# Redesigning a nanobody against a glyoxalase-family protein, swap by swap

The starting design is a nanobody that sits with its CDR2 loop against a mixed surface of helix, strand and loop, while CDR1, CDR3 and the framework add contacts of their own. Its target is a Companilactobacillus protein of the glyoxalase/bleomycin resistance protein/dioxygenase superfamily. Every structure and every verdict on binding here comes from computer prediction, with nothing measured.

Target sequence: MIYVDDVDMSVEFWTEEFGANVVARQTLNGGYQNVIVGISSEVELSIFPRDYIRIYSPEVAENVPSLMFFSNDFDKLHDELISAGEITEVNGVLTFNFQDPEGNYFVVAKAE

Starting nanobody: EVQLVESGGGLVQAGGSLRLSCVASGINIRIASMAWYRQPPGNERDWVATIFGKYVSYADSVKGRFTVSRDNAKNTLYLQMNSLEPEDTATYYCWDASRRIWGQGTLVTVSS

A model of the two together, with the target as the first chain:
Amino acid sequence: MIYVDDVDMSVEFWTEEFGANVVARQTLNGGYQNVIVGISSEVELSIFPRDYIRIYSPEVAENVPSLMFFSNDFDKLHDELISAGEITEVNGVLTFNFQDPEGNYFVVAKAE
Amino acid sequence: EVQLVESGGGLVQAGGSLRLSCVASGINIRIASMAWYRQPPGNERDWVATIFGKYVSYADSVKGRFTVSRDNAKNTLYLQMNSLEPEDTATYYCWDASRRIWGQGTLVTVSS
Repeated sequence: MIYVDDVDMSVEFWTEEFGANVVARQTLNGGYQNVIVGISSEVELSIFPRDYIRIYSPEVAENVPSLMFFSNDFDKLHDELISAGEITEVNGVLTFNFQDPEGNYFVVAKAE
Repeated sequence: EVQLVESGGGLVQAGGSLRLSCVASGINIRIASMAWYRQPPGNERDWVATIFGKYVSYADSVKGRFTVSRDNAKNTLYLQMNSLEPEDTATYYCWDASRRIWGQGTLVTVSS
């Protein structure tokens, strides 16, 4: 799960820059909504409003995601992501990191 | 070392305008996720606006009145505040989401 100030902007980032698709929109307490985006057929991100988390689950509000994505579009993502870092190699696997609009770091690894 | 220095706050009458500046050092604001927050007297800090690459978003309470922008050559983040209301009275903070660093804040007082 990731917690964001603006759900719609985060959804736009993941769909436009990372090629994710909206899978679902879910209703939460207090009139809030979360959005689930599909990164691949097996990987989804759930995007929650930070205001909701501060009210209903304050104990997790400081949690930071730590995720690695294996991608067949490695070179394209590296070229297009705003904050893509230098490509490095770890145990024969090419990787780079990037940030989302909340400043969370993620890793992309090249699929075999 | 990252530093964020806000300026441009002051006293303004309702309906007026102010432009806030946040000069950054030690980071490249072109690729960073940068935000403005504000803290009304006696209240918690509220999100105002985020800029990350081409992505810009605003809290509902300021949409259409406030504009966030940046000057990459000066490494400076701006907040143009128009049609100010007494409810906009707060200390305004610049935020680097990647490094989770706050500026010192600049006080904006909107008189009726």

Residues are numbered sequentially along each chain, without an antibody numbering scheme. In CDR2, Phe52 lies against the target's Phe13, Ile82 and Pro101, Tyr55 rests on the helix carrying the target's Met9 and Glu17, and Ser57 hydrogen bonds to target Asp6. Ser33 in CDR1 reaches the backbone of target Pro101, and Ser98 in CDR3 reaches target Gln99. Each candidate is made from the current lead, the best design so far, and compared with it.

## 1. What does Phe52Lys do?

Predicted affinity falls sharply with Phe52Lys. The original ring nestles among the target's Phe13, Ile82, Ser83, Gln99, Asp100 and Pro101. The candidate cannot be placed reliably, so its contacts are unknown, but a flexible, charged lysine is probably a poor substitute in this partly hydrophobic site.

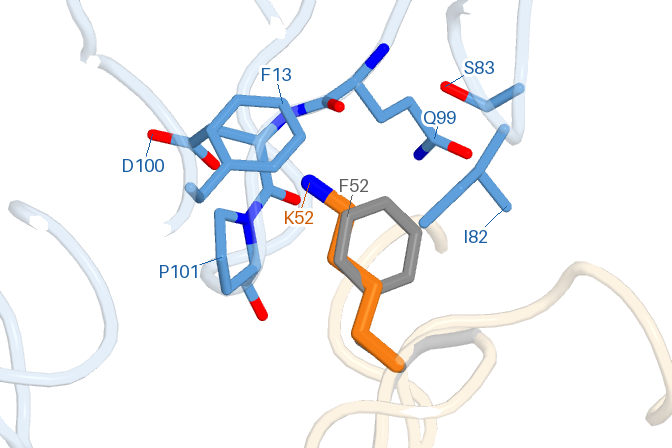
Phe52Lys laid onto the earlier pose near target Phe13, Ile82 and Pro101, with the old side chain gray, the new one orange and target residues blue. The close-ups each come from a single predicted structure, whose polar contacts are dashed; the text follows the consensus of the predictions, so the two can differ.

## 2. How does Ser33Asn fare?

Ser33Asn lowers predicted affinity. The binder's serine touches target Pro101 and hydrogen bonds to its backbone. Asparagine can form hydrogen bonds too, but it may be too long for such a close approach. With no dependable model of the new complex, that remains an inference.

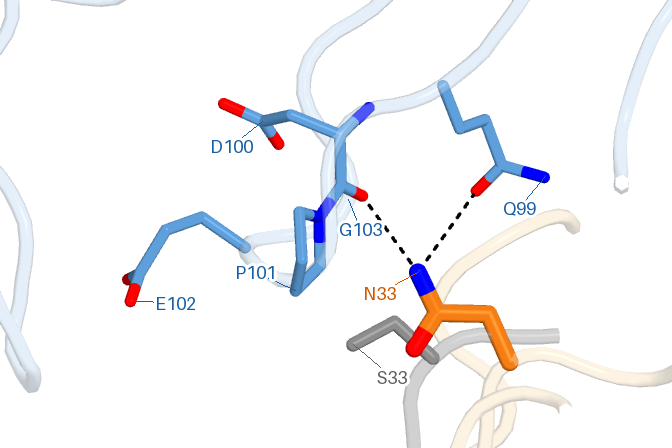
Ser33Asn beside the target stretch from Gln99 to Gly103.

## 3. What happens when Tyr55His and Arg100Gly come together?

With Tyr55His and Arg100Gly, predicted affinity drops steeply. In the current lead, Tyr55 covers the target's Met9, Glu12, Phe13 and Glu17 and hydrogen bonds to Glu17, while Arg100 in CDR3 hydrogen bonds to target Asn104. The candidate's binding geometry is uncertain, and this result alone cannot divide the loss between the swaps.

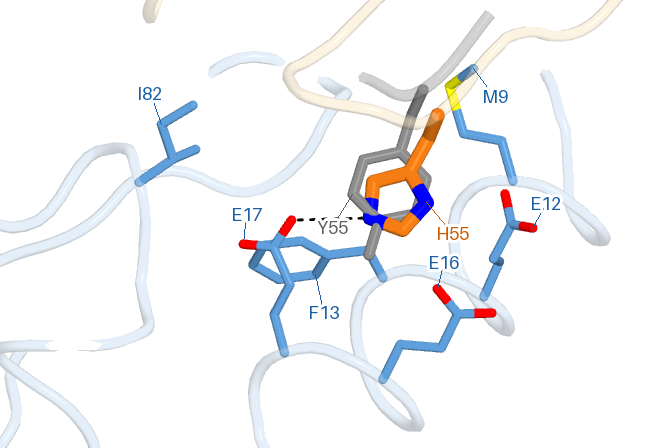
Tyr55His with target Met9, Glu12, Phe13 and Glu17.

## 4. Does Ser57Ile make a difference?

Ser57Ile brings a large fall in predicted affinity. The binder's serine fits against target Asp6 and Met9 and hydrogen bonds to the aspartate. No trustworthy placement emerges for isoleucine, but its branched, nonpolar bulk plausibly crowds that acidic side chain.

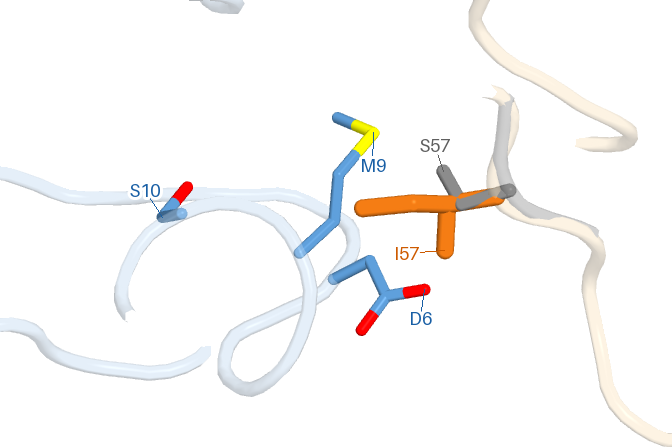
Ser57Ile overlaid on the earlier pose, next to target Asp6, Met9 and Ser10.

## 5. What comes of pairing Ile31Phe with Ser98Gly?

Predicted affinity holds about level with Ile31Phe and Ser98Gly, and neither is kept. Position 31 in CDR1 only grazes target Ile82 and Ser83 with either side chain. Gly98 gives up the hydrogen bond to target Gln99 and merely brushes the surface, and binder Arg100 loses its bond to target Asn104. Those bonds seem to count for little, unless the swaps offset each other.

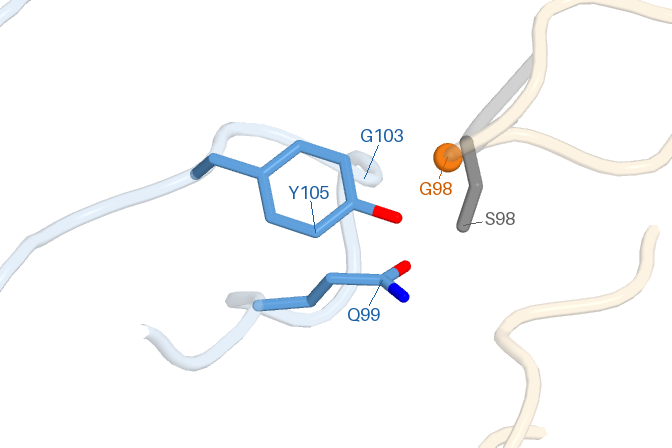
Ser98Gly near target Gln99, Gly103 and Tyr105.

## 6. What about Ser98Tyr?

Predicted affinity falls with Ser98Tyr. The serine's hydrogen bond to target Gln99 looked dispensable in the glycine candidate, so the size of the tyrosine ring is the likelier problem. The model is too uncertain to show where that ring goes.

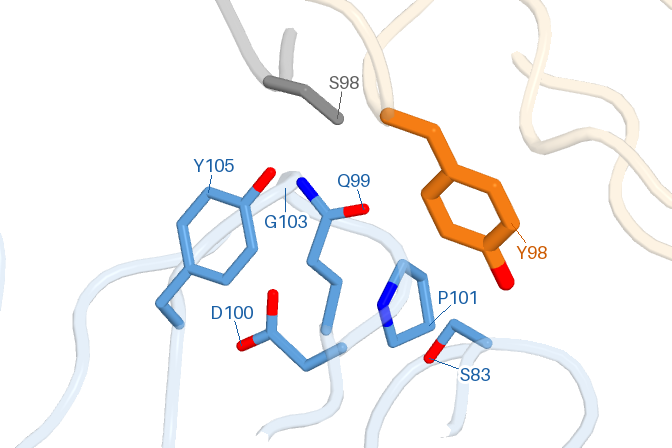
Ser98Tyr among target Gln99, Pro101, Gly103 and Tyr105.

## 7. How does the interface respond to Ser33Ile?

Ser33Ile sends predicted affinity down. Isoleucine has no hydroxyl to offer the backbone of target Pro101, and its own contacts cannot be assigned with confidence. Since polar and nonpolar replacements both lose ground, binder position 33 appears to suit a small hydrogen bond donor.

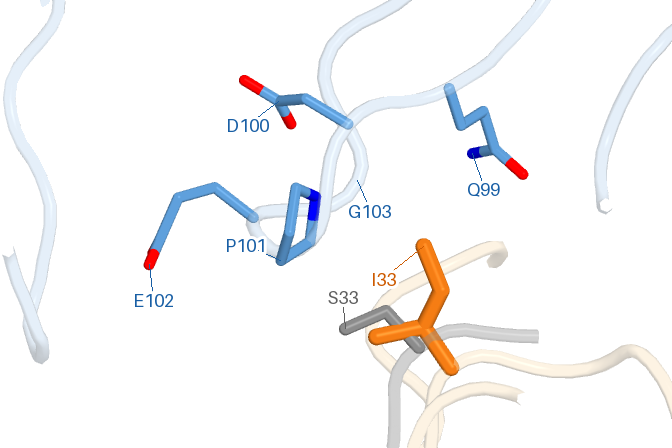
Ser33Ile alongside target Asp100, Pro101 and Glu102.

## 8. What does Tyr55His do alone?

On its own, Tyr55His reduces predicted affinity. The candidate has no reliable pose, but histidine's smaller ring probably covers less of target Met9 and Phe13 and may not reach Glu17 as the tyrosine hydroxyl does. The fall is milder than in candidate 3, which suggests that Arg100Gly adds to the damage there.

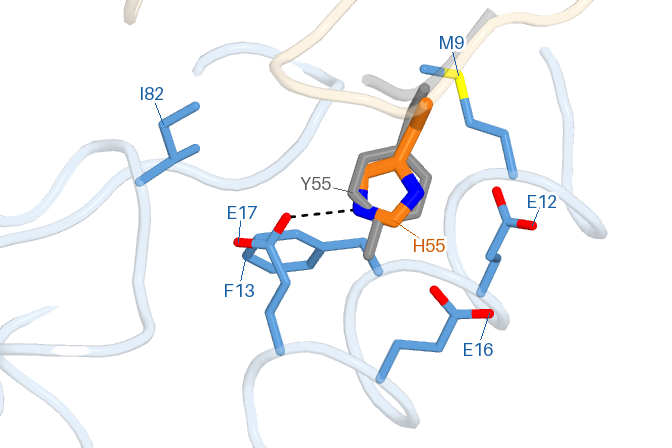
Tyr55His facing target Met9, Phe13, Glu16 and Glu17.

## 9. And Tyr55Lys?

Predicted affinity plunges with Tyr55Lys. A positive charge might seem a natural partner for target Glu12 and Glu17, but the tyrosine also lies against hydrophobic Met9 and Phe13. Although the lysine's position is unresolved, this result and the histidine one both point to a need for a broad aromatic surface.

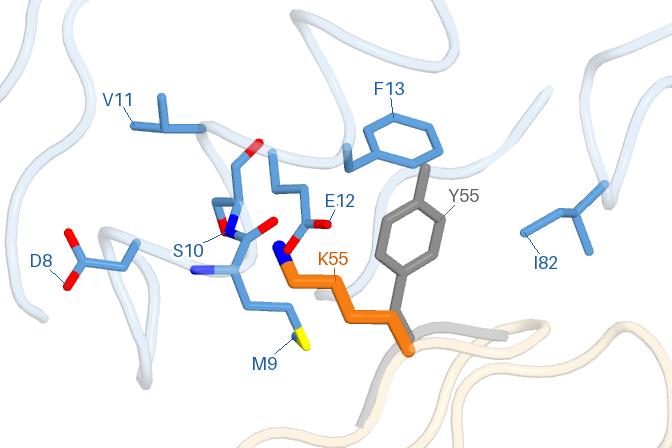
Tyr55Lys superimposed on the earlier pose, near target Met9, Glu12 and Phe13.

## 10. Where does Ser57Tyr leave the design?

Ser57Tyr leaves it with lower predicted affinity. A large ring replaces the compact serine beside target Asp6 and Met9, and no convincing pose results. Crowding is again plausible, though isoleucine is smaller and costs more, so shape or polarity probably matters too.

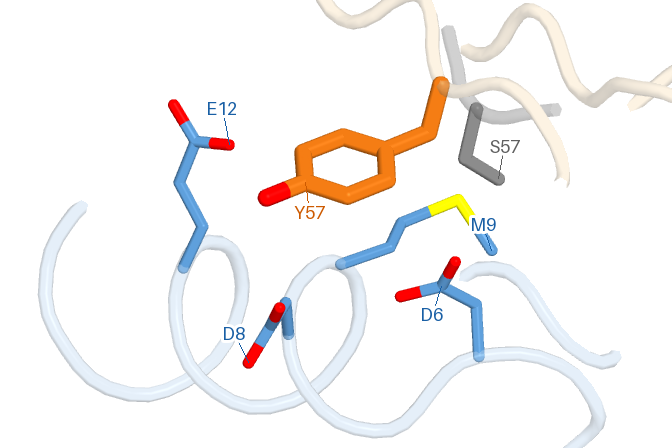
Ser57Tyr with target Asp6, Asp8, Met9 and Glu12.

## 11. What do Phe52Tyr and Ala97Lys do together?

Predicted affinity rises with Phe52Tyr and Ala97Lys, and this candidate becomes the current lead. Tyr52 keeps the ring against target Phe13, Ile82 and Pro101 while adding hydrogen bonds to Ser83 and the backbone of Gln99. In CDR3, Ala97 hardly reaches the target, whereas Lys97 forms salt bridges with target Asp5 and Glu102.

Nearby, binder Ser98 settles against target Gly103 and Tyr105, and binder Arg100 trades its bond to target Asn104 for a salt bridge with Glu62. Both swaps make chemical sense, but neither can be credited separately.

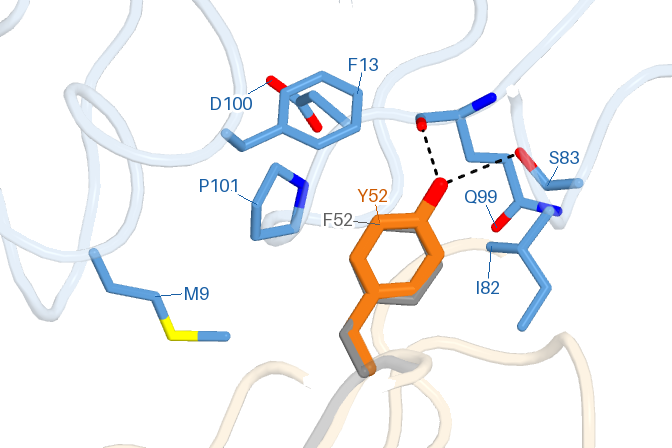
Phe52Tyr amid target Phe13, Ile82, Ser83, Gln99 and Pro101.

## 12. What is the effect of Tyr52Lys?

Tyr52Lys makes predicted affinity fall a long way. It removes both the ring that meets target Phe13, Ile82 and Pro101 and the hydroxyl available to Ser83 and Gln99. As in candidate 1, lysine yields no credible pose, reinforcing the inference that this site wants an aromatic residue.

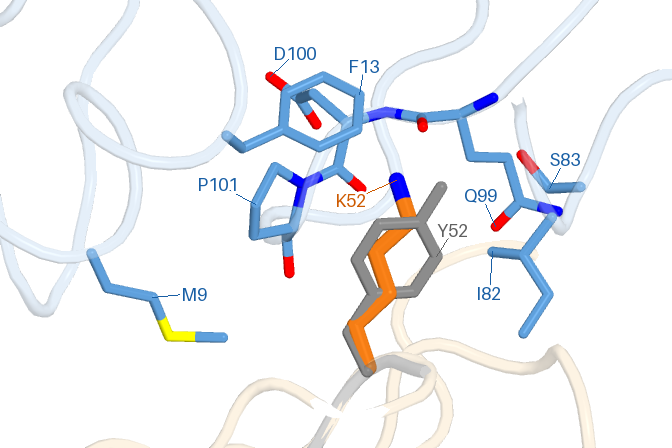
Tyr52Lys laid onto the earlier pose, with target Phe13, Ile82, Ser83 and Pro101.

## 13. How does Ser57Gly turn out?

Ser57Gly raises predicted affinity and joins the current lead. Glycine loses the serine's hydrogen bond to target Asp6 and only skims Asp6 and Met9. However, the backbone of binder Tyr58 now bonds to that aspartate, and binder Tyr55 gains contact with target Glu16 and Ile82.

There are losses too: binder Tyr37's hydrogen bond to target Asp5, Lys54's salt bridge to target Glu17, and Ser98's contact with target Tyr105. Removing the side chain may let CDR2 settle more favorably, which fits the results for isoleucine and tyrosine.

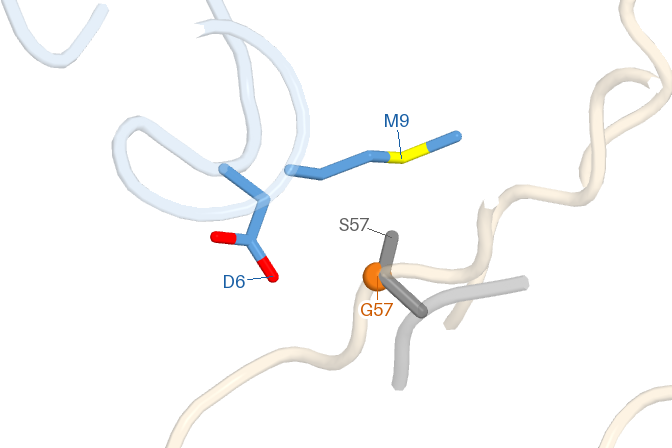
Ser57Gly next to target Asp6 and Met9.

## 14. Does Ile31Tyr shift anything?

Predicted affinity is essentially unchanged by Ile31Tyr, so the isoleucine stays. Both side chains rest on target Ile82, and the tyrosine hydroxyl finds no partner. Together with the earlier phenylalanine, this suggests a tolerant position.

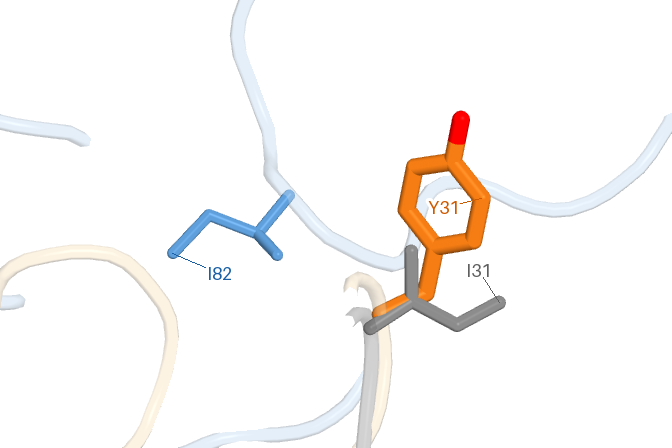
Ile31Tyr beside target Ile82.

## 15. What follows from Gly57His?

With Gly57His, predicted affinity declines, and glycine is retained. Where glycine makes scant contact, histidine hydrogen bonds to target Asp6 and Glu12 and presses against Asp6, Asp8 and Met9. Binder Ile31 also gains contact with target Ser83, and binder Tyr55 a hydrogen bond to target Glu16.

Yet the framework's Trp47 comes away from target Asp5 and Asp6, and binder Tyr58 loses its backbone bond to Asp6. A side chain here seems to gain contacts at the expense of more valuable ones nearby.

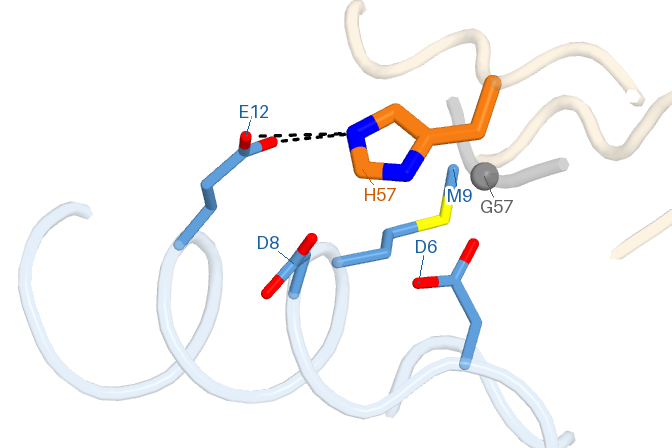
Gly57His among target Asp6, Asp8, Met9 and Glu12.

## 16. How does Gly53His play out?

Predicted affinity climbs with Gly53His, and the swap is kept. Glycine at this CDR2 position makes only glancing contact with target Ile82, whereas histidine leans on it and hydrogen bonds to target Glu17. Binder Ser98 also regains contact with target Tyr105. These gains apparently outweigh binder Tyr55 leaving target Ile82 and binder Lys97 coming close to the like charge of target Arg50.

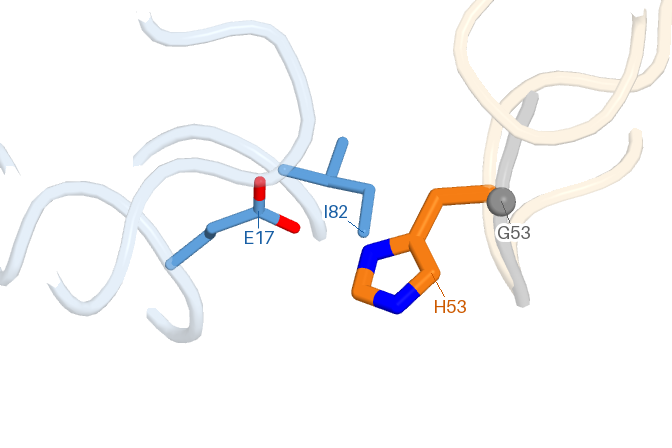
Gly53His with target Glu17 and Ile82.

## What does this target want from a binder?

The best design is candidate 16, carrying Phe52Tyr, Gly53His, Ser57Gly and Ala97Lys. Its predicted affinity is far above that of the starting design, though confidence in the modelled interface is only moderate.

Final nanobody: EVQLVESGGGLVQAGGSLRLSCVASGINIRIASMAWYRQPPGNERDWVATIYHKYVGYADSVKGRFTVSRDNAKNTLYLQMNSLEPEDTATYYCWDKSRRIWGQGTLVTVSS

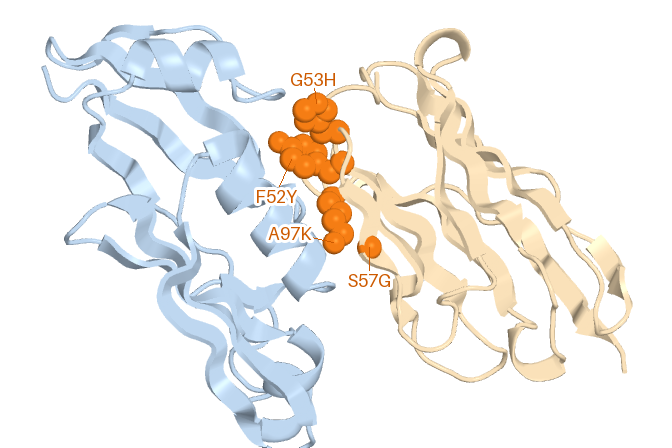
The whole final complex, with the target pale blue, the binder pale orange and side chains that differ from the start as orange spheres.

The predictions favor an interface carried by aromatic residues in CDR2. Tyr52 covers target Phe13, Ile82 and Pro101 while hydrogen bonding to Ser83 and the Gln99 backbone. Tyr55 covers target Met9 and Phe13, His53 meets target Ile82, and both bond to target Glu17. Positive side chains meet the surrounding acids, with Lys54 at target Glu16 and Lys97 at target Asp5 and Glu102, although the gain from Lys97 is seen only together with Tyr52.

Elsewhere on the binder, the predictions favor small residues: glycine at 57, serine at 33, and serine or perhaps glycine at 98. Position 31 appears forgiving. They argue against lysine at 52 or 55, histidine at 55, and added bulk at 33, 57 or 98, even when a larger side chain makes new contacts of its own.